Designing a minibinder against an Rrf2 family transcriptional regulator

The target is an Rrf2 family transcriptional regulator from Planctomycetota, possibly a single domain of it.

Target sequence: MEAKKMKISRSTGYALVAVGYIAQYYKEGAVLASRISKQYNIPLEYLLKILQQLVRANVLRSKRGPRGGFFLARPAENITLLEIIEAVDGPLFSHLQLAEQTNNEPFSLKMEKVCRQATEKVRDIFNAAKLGDTLAD

Starting binder sequence: MNKYEKQLAEIIKYFFEEGLVGPDLPEKREEKLELFKKLLGIESEEELSKAYEFFLQFSHDLAEENPEKDELTEEEARKAAEEFIKKWEESQ

Here is the predicted structure of the unmutated complex.
Amino acid sequence: MEAKKMKISRSTGYALVAVGYIAQYYKEGAVLASRISKQYNIPLEYLLKILQQLVRANVLRSKRGPRGGFFLARPAENITLLEIIEAVDGPLFSHLQLAEQTNNEPFSLKMEKVCRQATEKVRDIFNAAKLGDTLAD
Amino acid sequence: MNKYEKQLAEIIKYFFEEGLVGPDLPEKREEKLELFKKLLGIESEEELSKAYEFFLQFSHDLAEENPEKDELTEEEARKAAEEFIKKWEESQ
Repeated sequence: MEAKKMKISRSTGYALVAVGYIAQYYKEGAVLASRISKQYNIPLEYLLKILQQLVRANVLRSKRGPRGGFFLARPAENITLLEIIEAVDGPLFSHLQLAEQTNNEPFSLKMEKVCRQATEKVRDIFNAAKLGDTLAD
Repeated sequence: MNKYEKQLAEIIKYFFEEGLVGPDLPEKREEKLELFKKLLGIESEEELSKAYEFFLQFSHDLAEENPEKDELTEEEARKAAEEFIKKWEESQ
């Protein structure tokens, strides 16, 4: 059985730094992906795919045209790190089916419960972390 | 200007006018790779990937360098295509 990984991918790392960059330069209007690509040495094609995932997740908006680019869809104070992570890596939750493998032995039910509790605590931490709080100072 | 250079100019003009905020659909990406094979004489997949990345960067730079424009004329697009080829060759 395939277990859900509790891993923050390389793509999520790029997403976090990209959103941070965009949020810092909000006064300059929409931010072209190439500026982020150059600043952090992220391949531009790869970065564009990540930024579109963030648009679909309502973390960013995009504006077409030569004066276009990306900007925050909502105030930084209303954007969580969880949203950014899940936009790229998908929902963080446990898919362990230990009870099924053991025909519902009590130890496996208890182990599954602990795994779900751990996942929920991780989600709670990221959901409490606002993008705006990371930009302070 | 040969037919591949004209095709490149049309692609540059389109990207400039429509914006640079999403990845190509697979078929559109492949069309550009086939163009680069013929236009730039590239055969390896590694060099094609580099040429594609270079094209994306070139196109974004062009937009940044021309913030007052909403579109390119045909002549401006042709000059941009020539500049792309020149810069690619210089980067080799």

All structures here are predicted, and every outcome is computed from them rather than measured.

Trial 1 makes the swaps H60L and A63M in the binder's third helix, and the calculation strongly disfavors them. In the starting design, H60 rests against target L32, S34 and L44, and A63 against target P66. Leucine removes a polar group beside a serine, and methionine adds bulk beside a proline. Either could be the problem, but the variant cannot be placed reliably on the target. The starting design remains the running best.

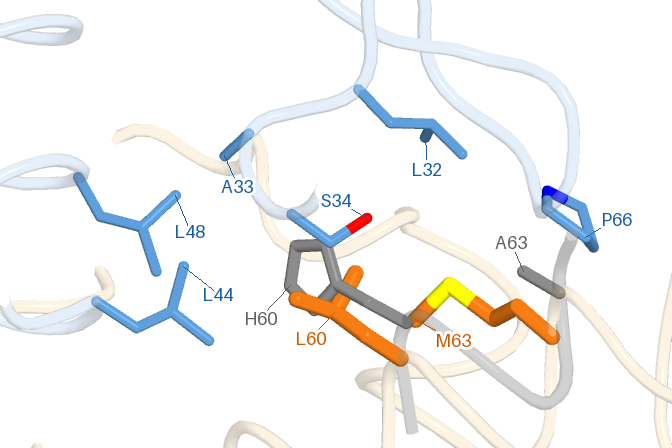
H60L and A63M near target L32, S34, L44 and P66, with old side chains gray, new ones orange and target residues blue. Throughout, dashed lines are the polar contacts of just the one model drawn; the description keeps to bonds found in a majority of the models.

Trial 2 combines D24E, H60Q and R78E, and the modelled interface improves. In the loop after the first helix, the longer E24 reaches a salt bridge with target R64 that D24 does not make. Q60 gives up histidine's packing on target L32 and L44, but its flexible amide hydrogen-bonds to the side chain and backbone of target S34. Position 78, in the fourth helix, has no lasting contact either way.

Elsewhere, binder E18 gains a backbone hydrogen bond with target G65 and binder L20 settles on target L48, while binder F16 and P23 lose packing. The new polar contacts plausibly explain the gain, and all three swaps enter the running best.

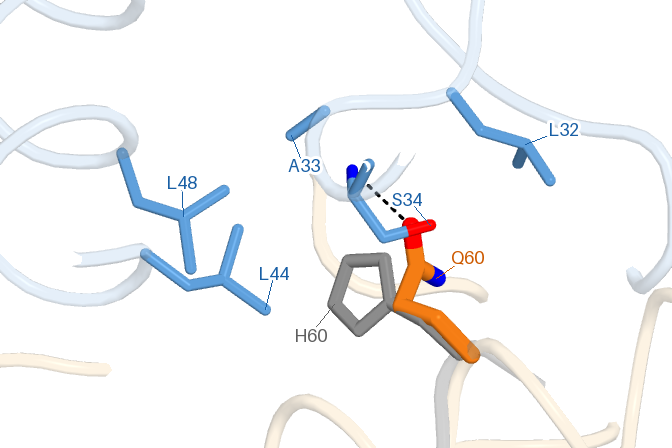
H60Q near target L32, A33, S34 and L44.

Trial 3 applies E24D and Q60H, and the design ranks far worse. The salt bridge to target R64 and the hydrogen bonds to target S34 disappear, and the return of some earlier packing does not compensate. Since E78 is still present, the previous gain appears to depend on E24, Q60 or both. The swaps are dropped.

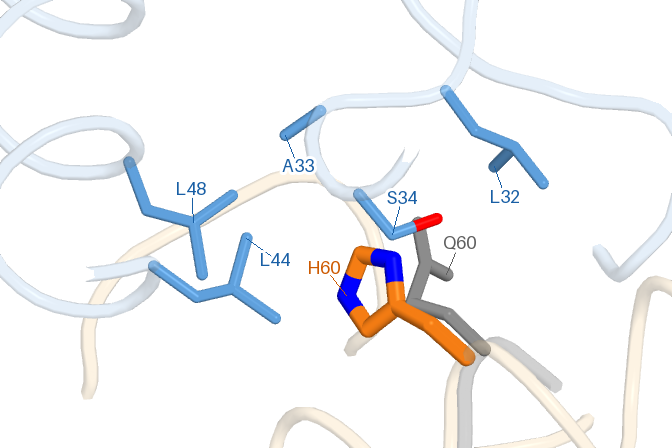
Q60H near target A33, S34 and L44.

Trial 4 introduces E18A, R29Q and E53V, which are expected to hurt badly. In the running best, E18 of the first helix pairs with target R64, and R29 of the second pairs with target E45. E53, in the third, packs against target P43 and L44 and hydrogen-bonds to the backbone of target L44 and E45. None of the replacements is charged, and valine has no side-chain hydrogen-bond acceptor. No dependable binding arrangement emerges, and the losses cannot be weighed separately.

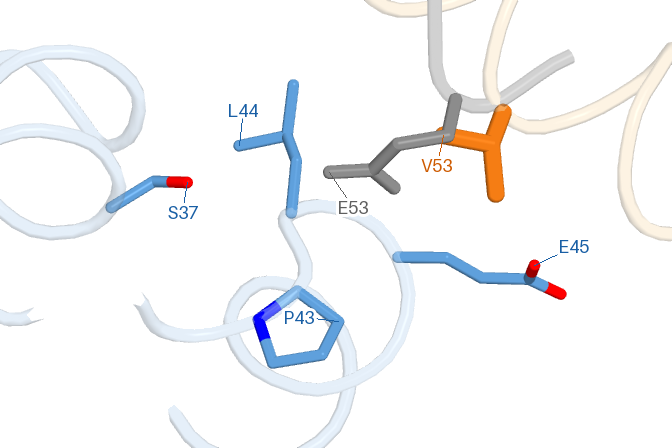
E53V near target P43, L44 and E45.

In trial 5, F16R and R29N are predicted to be very harmful, and the binder's position becomes uncertain. F16 only grazes target G65 and P66, but arginine there brings positive charge toward a target loop that already carries arginines. Asparagine at 29 is probably too short to replace arginine against target E45, and it cannot form the salt bridge. Neither swap is kept.

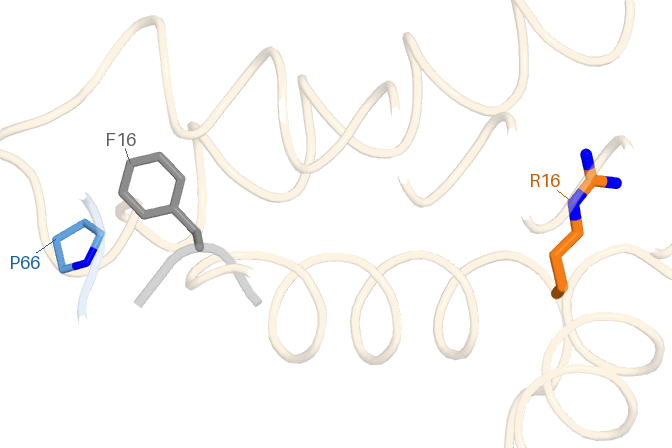
F16R near target P66, with the variant overlaid on the earlier design's pose.

Trial 6 changes the first helix with Y14W, F16I and E18V, and the result ranks far worse. Y14 and F16 make only glancing contact with the target loop from R64 to P66, whereas E18 holds it through a salt bridge and a backbone hydrogen bond. Valine removes the charge, and beta-branched residues such as valine and isoleucine tend to suit helices poorly. These are only possible causes, since the prediction settles on no clear complex.

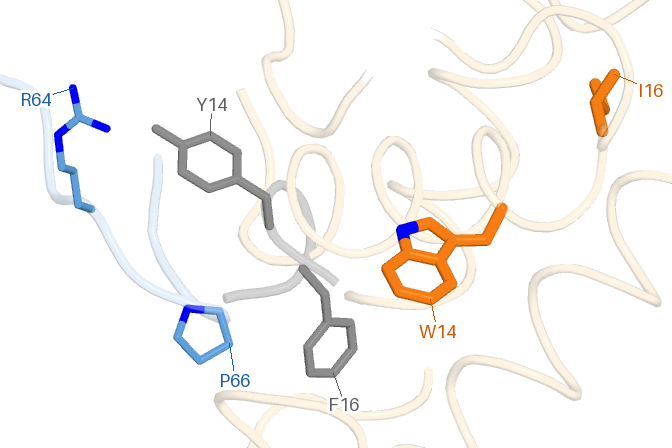
Y14W and F16I near target R64 and P66, with the variant overlaid on the earlier design's pose.

With F16N, Q60G and D61G in trial 7, the modelled interface deteriorates sharply and no reliable placement remains. The glycines remove the side chains that hydrogen-bond to target S34 and pair with target K38. Adjacent glycines may also loosen the third helix, while asparagine at 16 takes a large hydrophobic group out of the first. The running best stands.

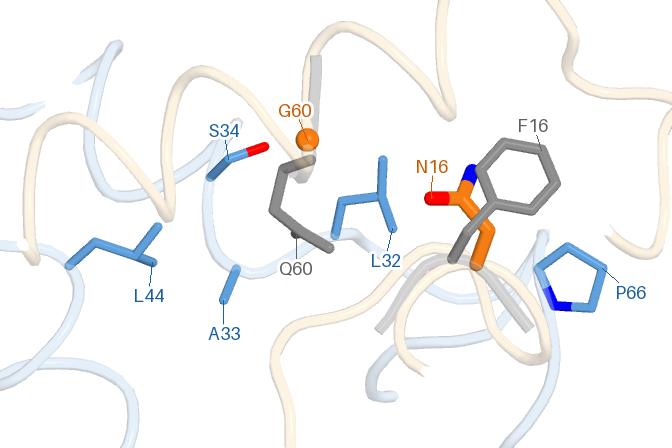
Q60G and F16N near target S34, L44 and P66, with the variant overlaid on the earlier design's pose.

Trial 8 pairs V21S with A63W and is strongly disfavored by the calculation. From the binder's first loop, V21 nestles against target S62, R64, G69 and F70, while its backbone hydrogen-bonds to target Q52. Serine offers much less nonpolar surface to this pocket. Tryptophan may be too bulky where A63 just brushes target P66, although the variant's placement is too uncertain to show a clash.

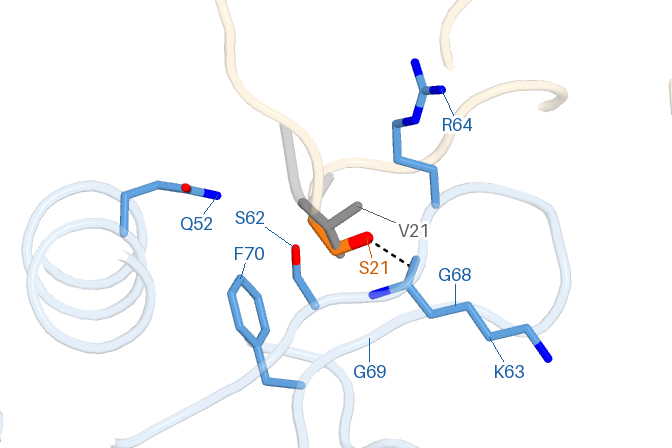
V21S near target Q52, S62, R64, G69 and F70.

Trial 9 tests Q60F and E64S, and the pair is expected to hurt considerably. F60 packs on target L32, S34 and L44 but cannot make glutamine's hydrogen bonds. One helical turn along, S64 loses glutamate's salt bridge with target R35 and most of its contact with target L32. The bonds from binder V21 to target Q52 and binder E24 to target R64 also go. The added packing seems a poor trade for these polar contacts.

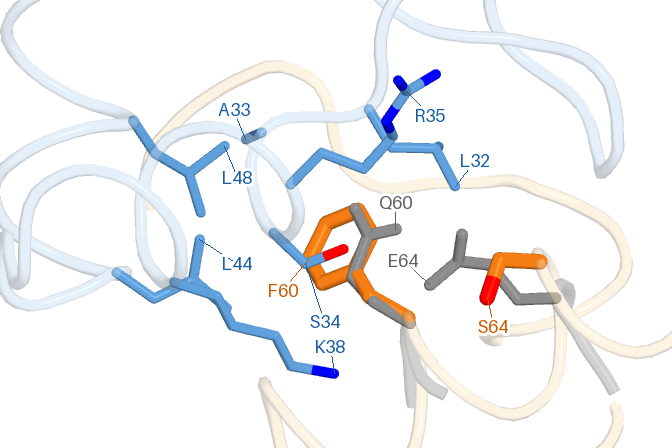
Q60F and E64S near target L32, S34, R35 and L44.

The swaps of trial 10, V21Q, A63K and E64K, rank far worse. Glutamine puts a longer, polar side chain in valine's pocket, and K64 replaces the partner of target R35 with a like charge. K63 adds more positive charge near target P66. Poor fit and repulsion are both plausible, but there is no trustworthy model of the complex to distinguish them.

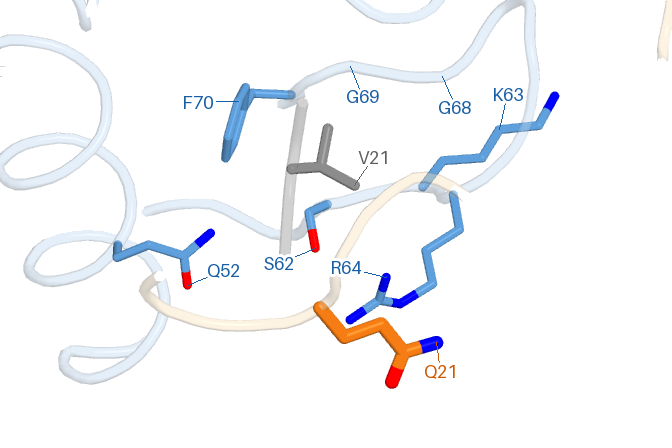
V21Q near target S62, R64, G69 and F70, with the variant overlaid on the earlier design's pose.

Trial 11 makes E46R and Q57F in the third helix, and the calculation favors them. Position 46 has no persistent target contact with either side chain. Q57 hydrogen-bonds to target S37 and touches target L44, whereas F57 gives up that bond and spreads across target S34, S37, K38 and L44. An aromatic ring can cover both a leucine and the hydrocarbon stem of a lysine, which probably suits this patch. Binder F16 also regains its packing on target P66. Both swaps are carried into the running best.

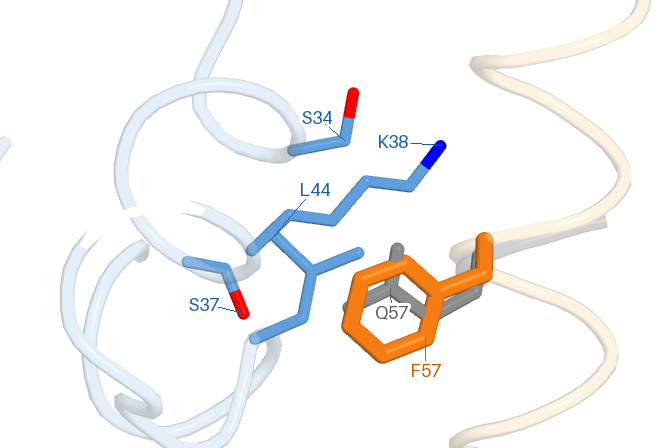
Q57F near target S34, S37, K38 and L44.

Trial 12 brings in E17N, G19Q and Q60F, and the modelled interface deteriorates greatly. Position 17 skims target G65 and P66 before and after. Q19 adds a hydrogen bond to the backbone of target G65 and packs on target G65 and G68. F60 reaches target L44 and L48 but forfeits the hydrogen bonds to target A33 and S34, and backbone bonds from binder V21 and K69 are lost too. Phenylalanine at 60 again accompanies a poor result, suggesting that hydrogen bonding matters more than bulk there.

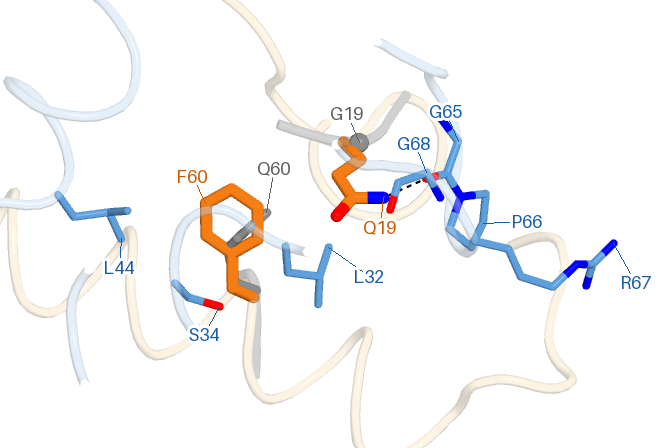
Q60F and G19Q near target L32, S34, L44, G65 and G68.

In trial 13, V21T and R29A are predicted to be very harmful. Threonine, similar in shape to valine, stays in the pocket, keeps the backbone bond to target Q52 and adds a hydrogen bond to the backbone of target K63. A29 loses both the packing and the salt bridge with target E45, and binder P23 slips off target Q52. Losing the arginine is the likelier cause, though a cost from threonine cannot be excluded.

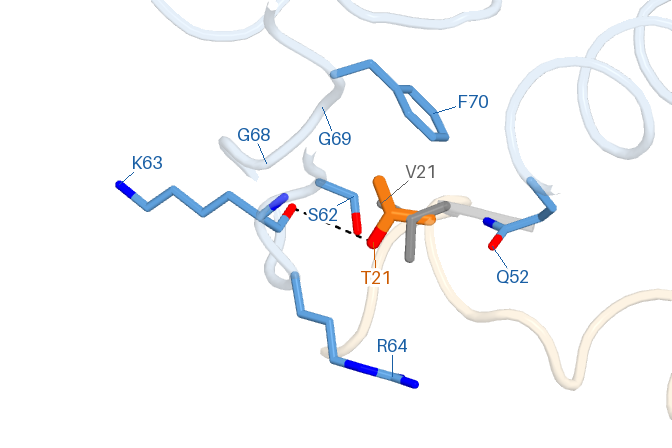
V21T near target Q52, S62, K63, G69 and F70.

Trial 14 alters the first loop with L20Y and P23I, and the design ranks far worse. L20 packs on target L48, which the larger Y20 hardly reaches. I23 keeps proline's contacts with target L48 and K49 but loses target Q52, and binder K69 loses its backbone bond to target R67. Replacing proline also frees the backbone, so the loop may hold its shape less well.

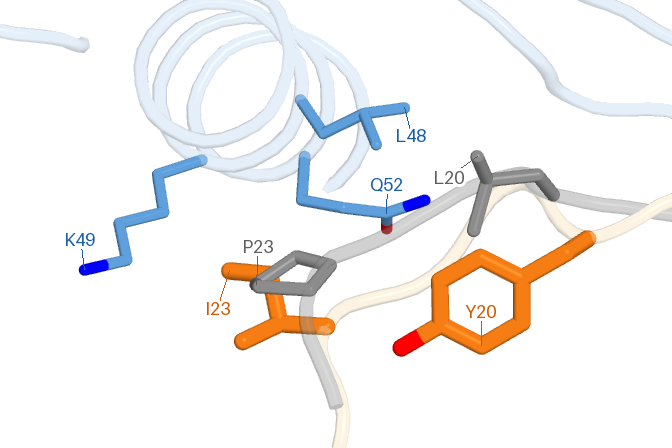
P23I and L20Y near target L48, K49 and Q52.

Trial 15 combines G19D, R29N and F57S, which the calculation heavily disfavors. The swaps remove the charge facing target E45 and the ring lying across target K38 and L44. Aspartate may also restrict the loop where G19 passes target G65. The binder finds no convincing position, so the blame cannot be divided.

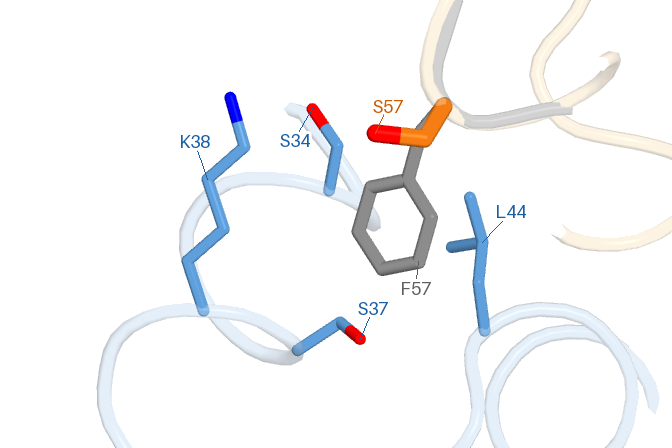
F57S near target S34, S37, K38 and L44, with the variant overlaid on the earlier design's pose.

Trial 16 uses V21S and R29E, and they are expected to hurt severely. E29 sets a negative charge beside target E45, turning attraction into likely repulsion. S21 hydrogen-bonds to the backbone of target K63 and touches target F70, but loses valine's contacts with target Q52, S62 and R64. Neighboring loop residues find new contacts, while binder Q60 loses its hydrogen bonds to target S34. The disturbance thus seems to spread well beyond the swapped positions.

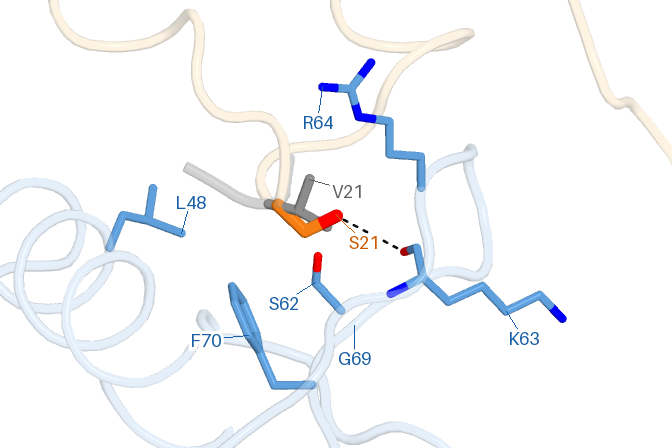
V21S near target S62, K63, R64 and F70.

With A63M, E68D and D70R in trial 17, the modelled interface deteriorates markedly. M63 hardly touches target P66, much like alanine. In the loop after the third helix, D68 gains a salt bridge with target R67, while R70 loses the one that D70 makes. Backbone bonds from binder K69 to target R67 and binder V21 to target Q52 disappear. Moving the salt bridge evidently does not preserve the interface, perhaps because a positive charge now lies near the target's arginine.

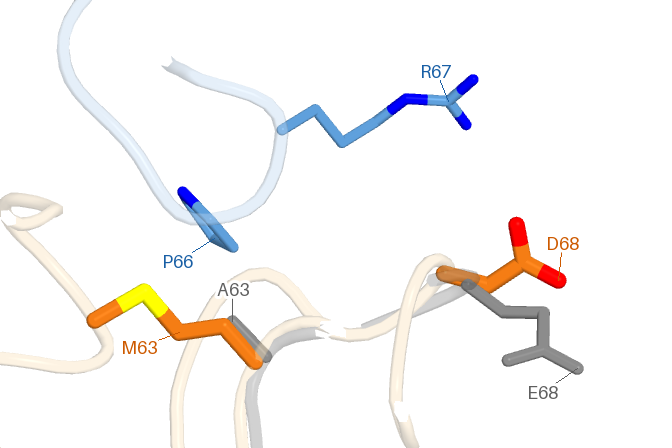
A63M and E68D near target P66 and R67.

Trial 18 makes K6Q, S49R and D61E, and the design ranks worse, though less drastically. Positions 6 and 49 have no sustained target contact before or after, and E61 retains the salt bridge with target K38. Binder P23 does lose its packing on target Q52, but the contacts give no clear explanation for the decline. The running best is unchanged.

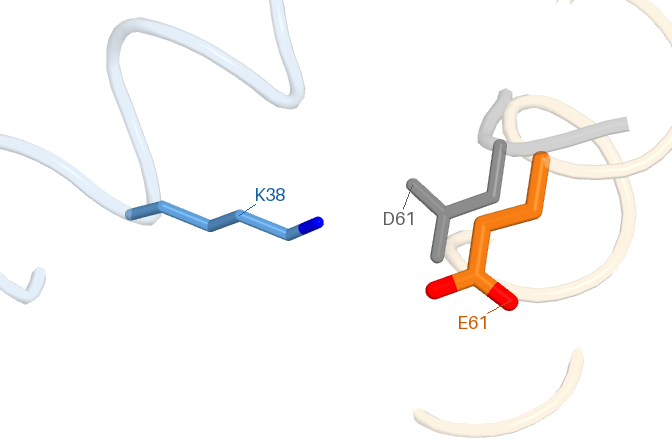
D61E near target K38.

Trial 19 introduces Q7E, P26T and R46E, which are predicted to be harmless, with no real gain. None of these positions makes lasting contact with the target. Binder L25 picks up packing on target L48, while binder P23 loses it on target Q52. Restoring E46 at no apparent cost points to F57 as the useful swap in trial 11, although the accompanying changes leave some doubt. These swaps are not kept.

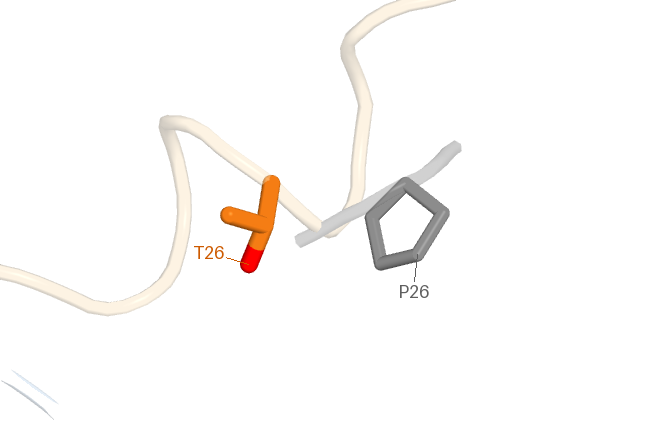
P26T with the old binder overlaid on the new pose and no target residue close enough to draw.

The best design overall comes from trial 11 and carries D24E, E46R, Q57F, H60Q and R78E. It ranks far better than the start, and its interface is predicted with confidence.

Final binder sequence: MNKYEKQLAEIIKYFFEEGLVGPELPEKREEKLELFKKLLGIESERELSKAYEFFLFFSQDLAEENPEKDELTEEEAEKAAEEFIKKWEESQ

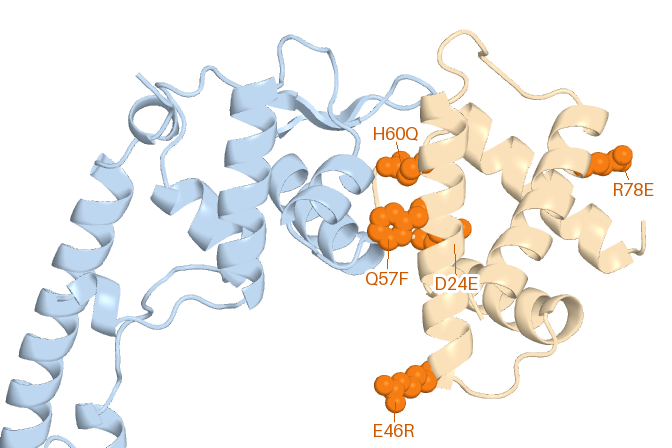
The whole final complex, with the target pale blue, the binder pale orange and side chains that differ from the start as orange spheres.

For this target, the predictions favor a third helix with an aromatic ring at binder position 57, covering target S34, S37, K38 and L44, and a glutamine at 60, hydrogen-bonding to target A33 and S34. Binder Y52, E53 and L56 hold the neighboring stretch around target L44 and E45, with E53 bonding to its backbone. In the first loop, the favored designs keep compact nonpolar residues: binder L20 and P23 against target L48, and binder V21 against target S62 and R64.

Around this packing, the predictions favor complementary charges. Binder R29 faces target E45, and acids at binder positions 18, 61, 64 and 70 face target R64, K38, R35 and R67, respectively. Binder E24 arrives with a predicted gain, but its salt bridge is not a steady feature of the final model.

The predictions argue against replacing R29, removing or reversing those acids, putting a hydrophobic residue or glycine at 60, and making position 21 polar. Because the swaps come in groups, these warnings rest on recurring patterns rather than isolated tests.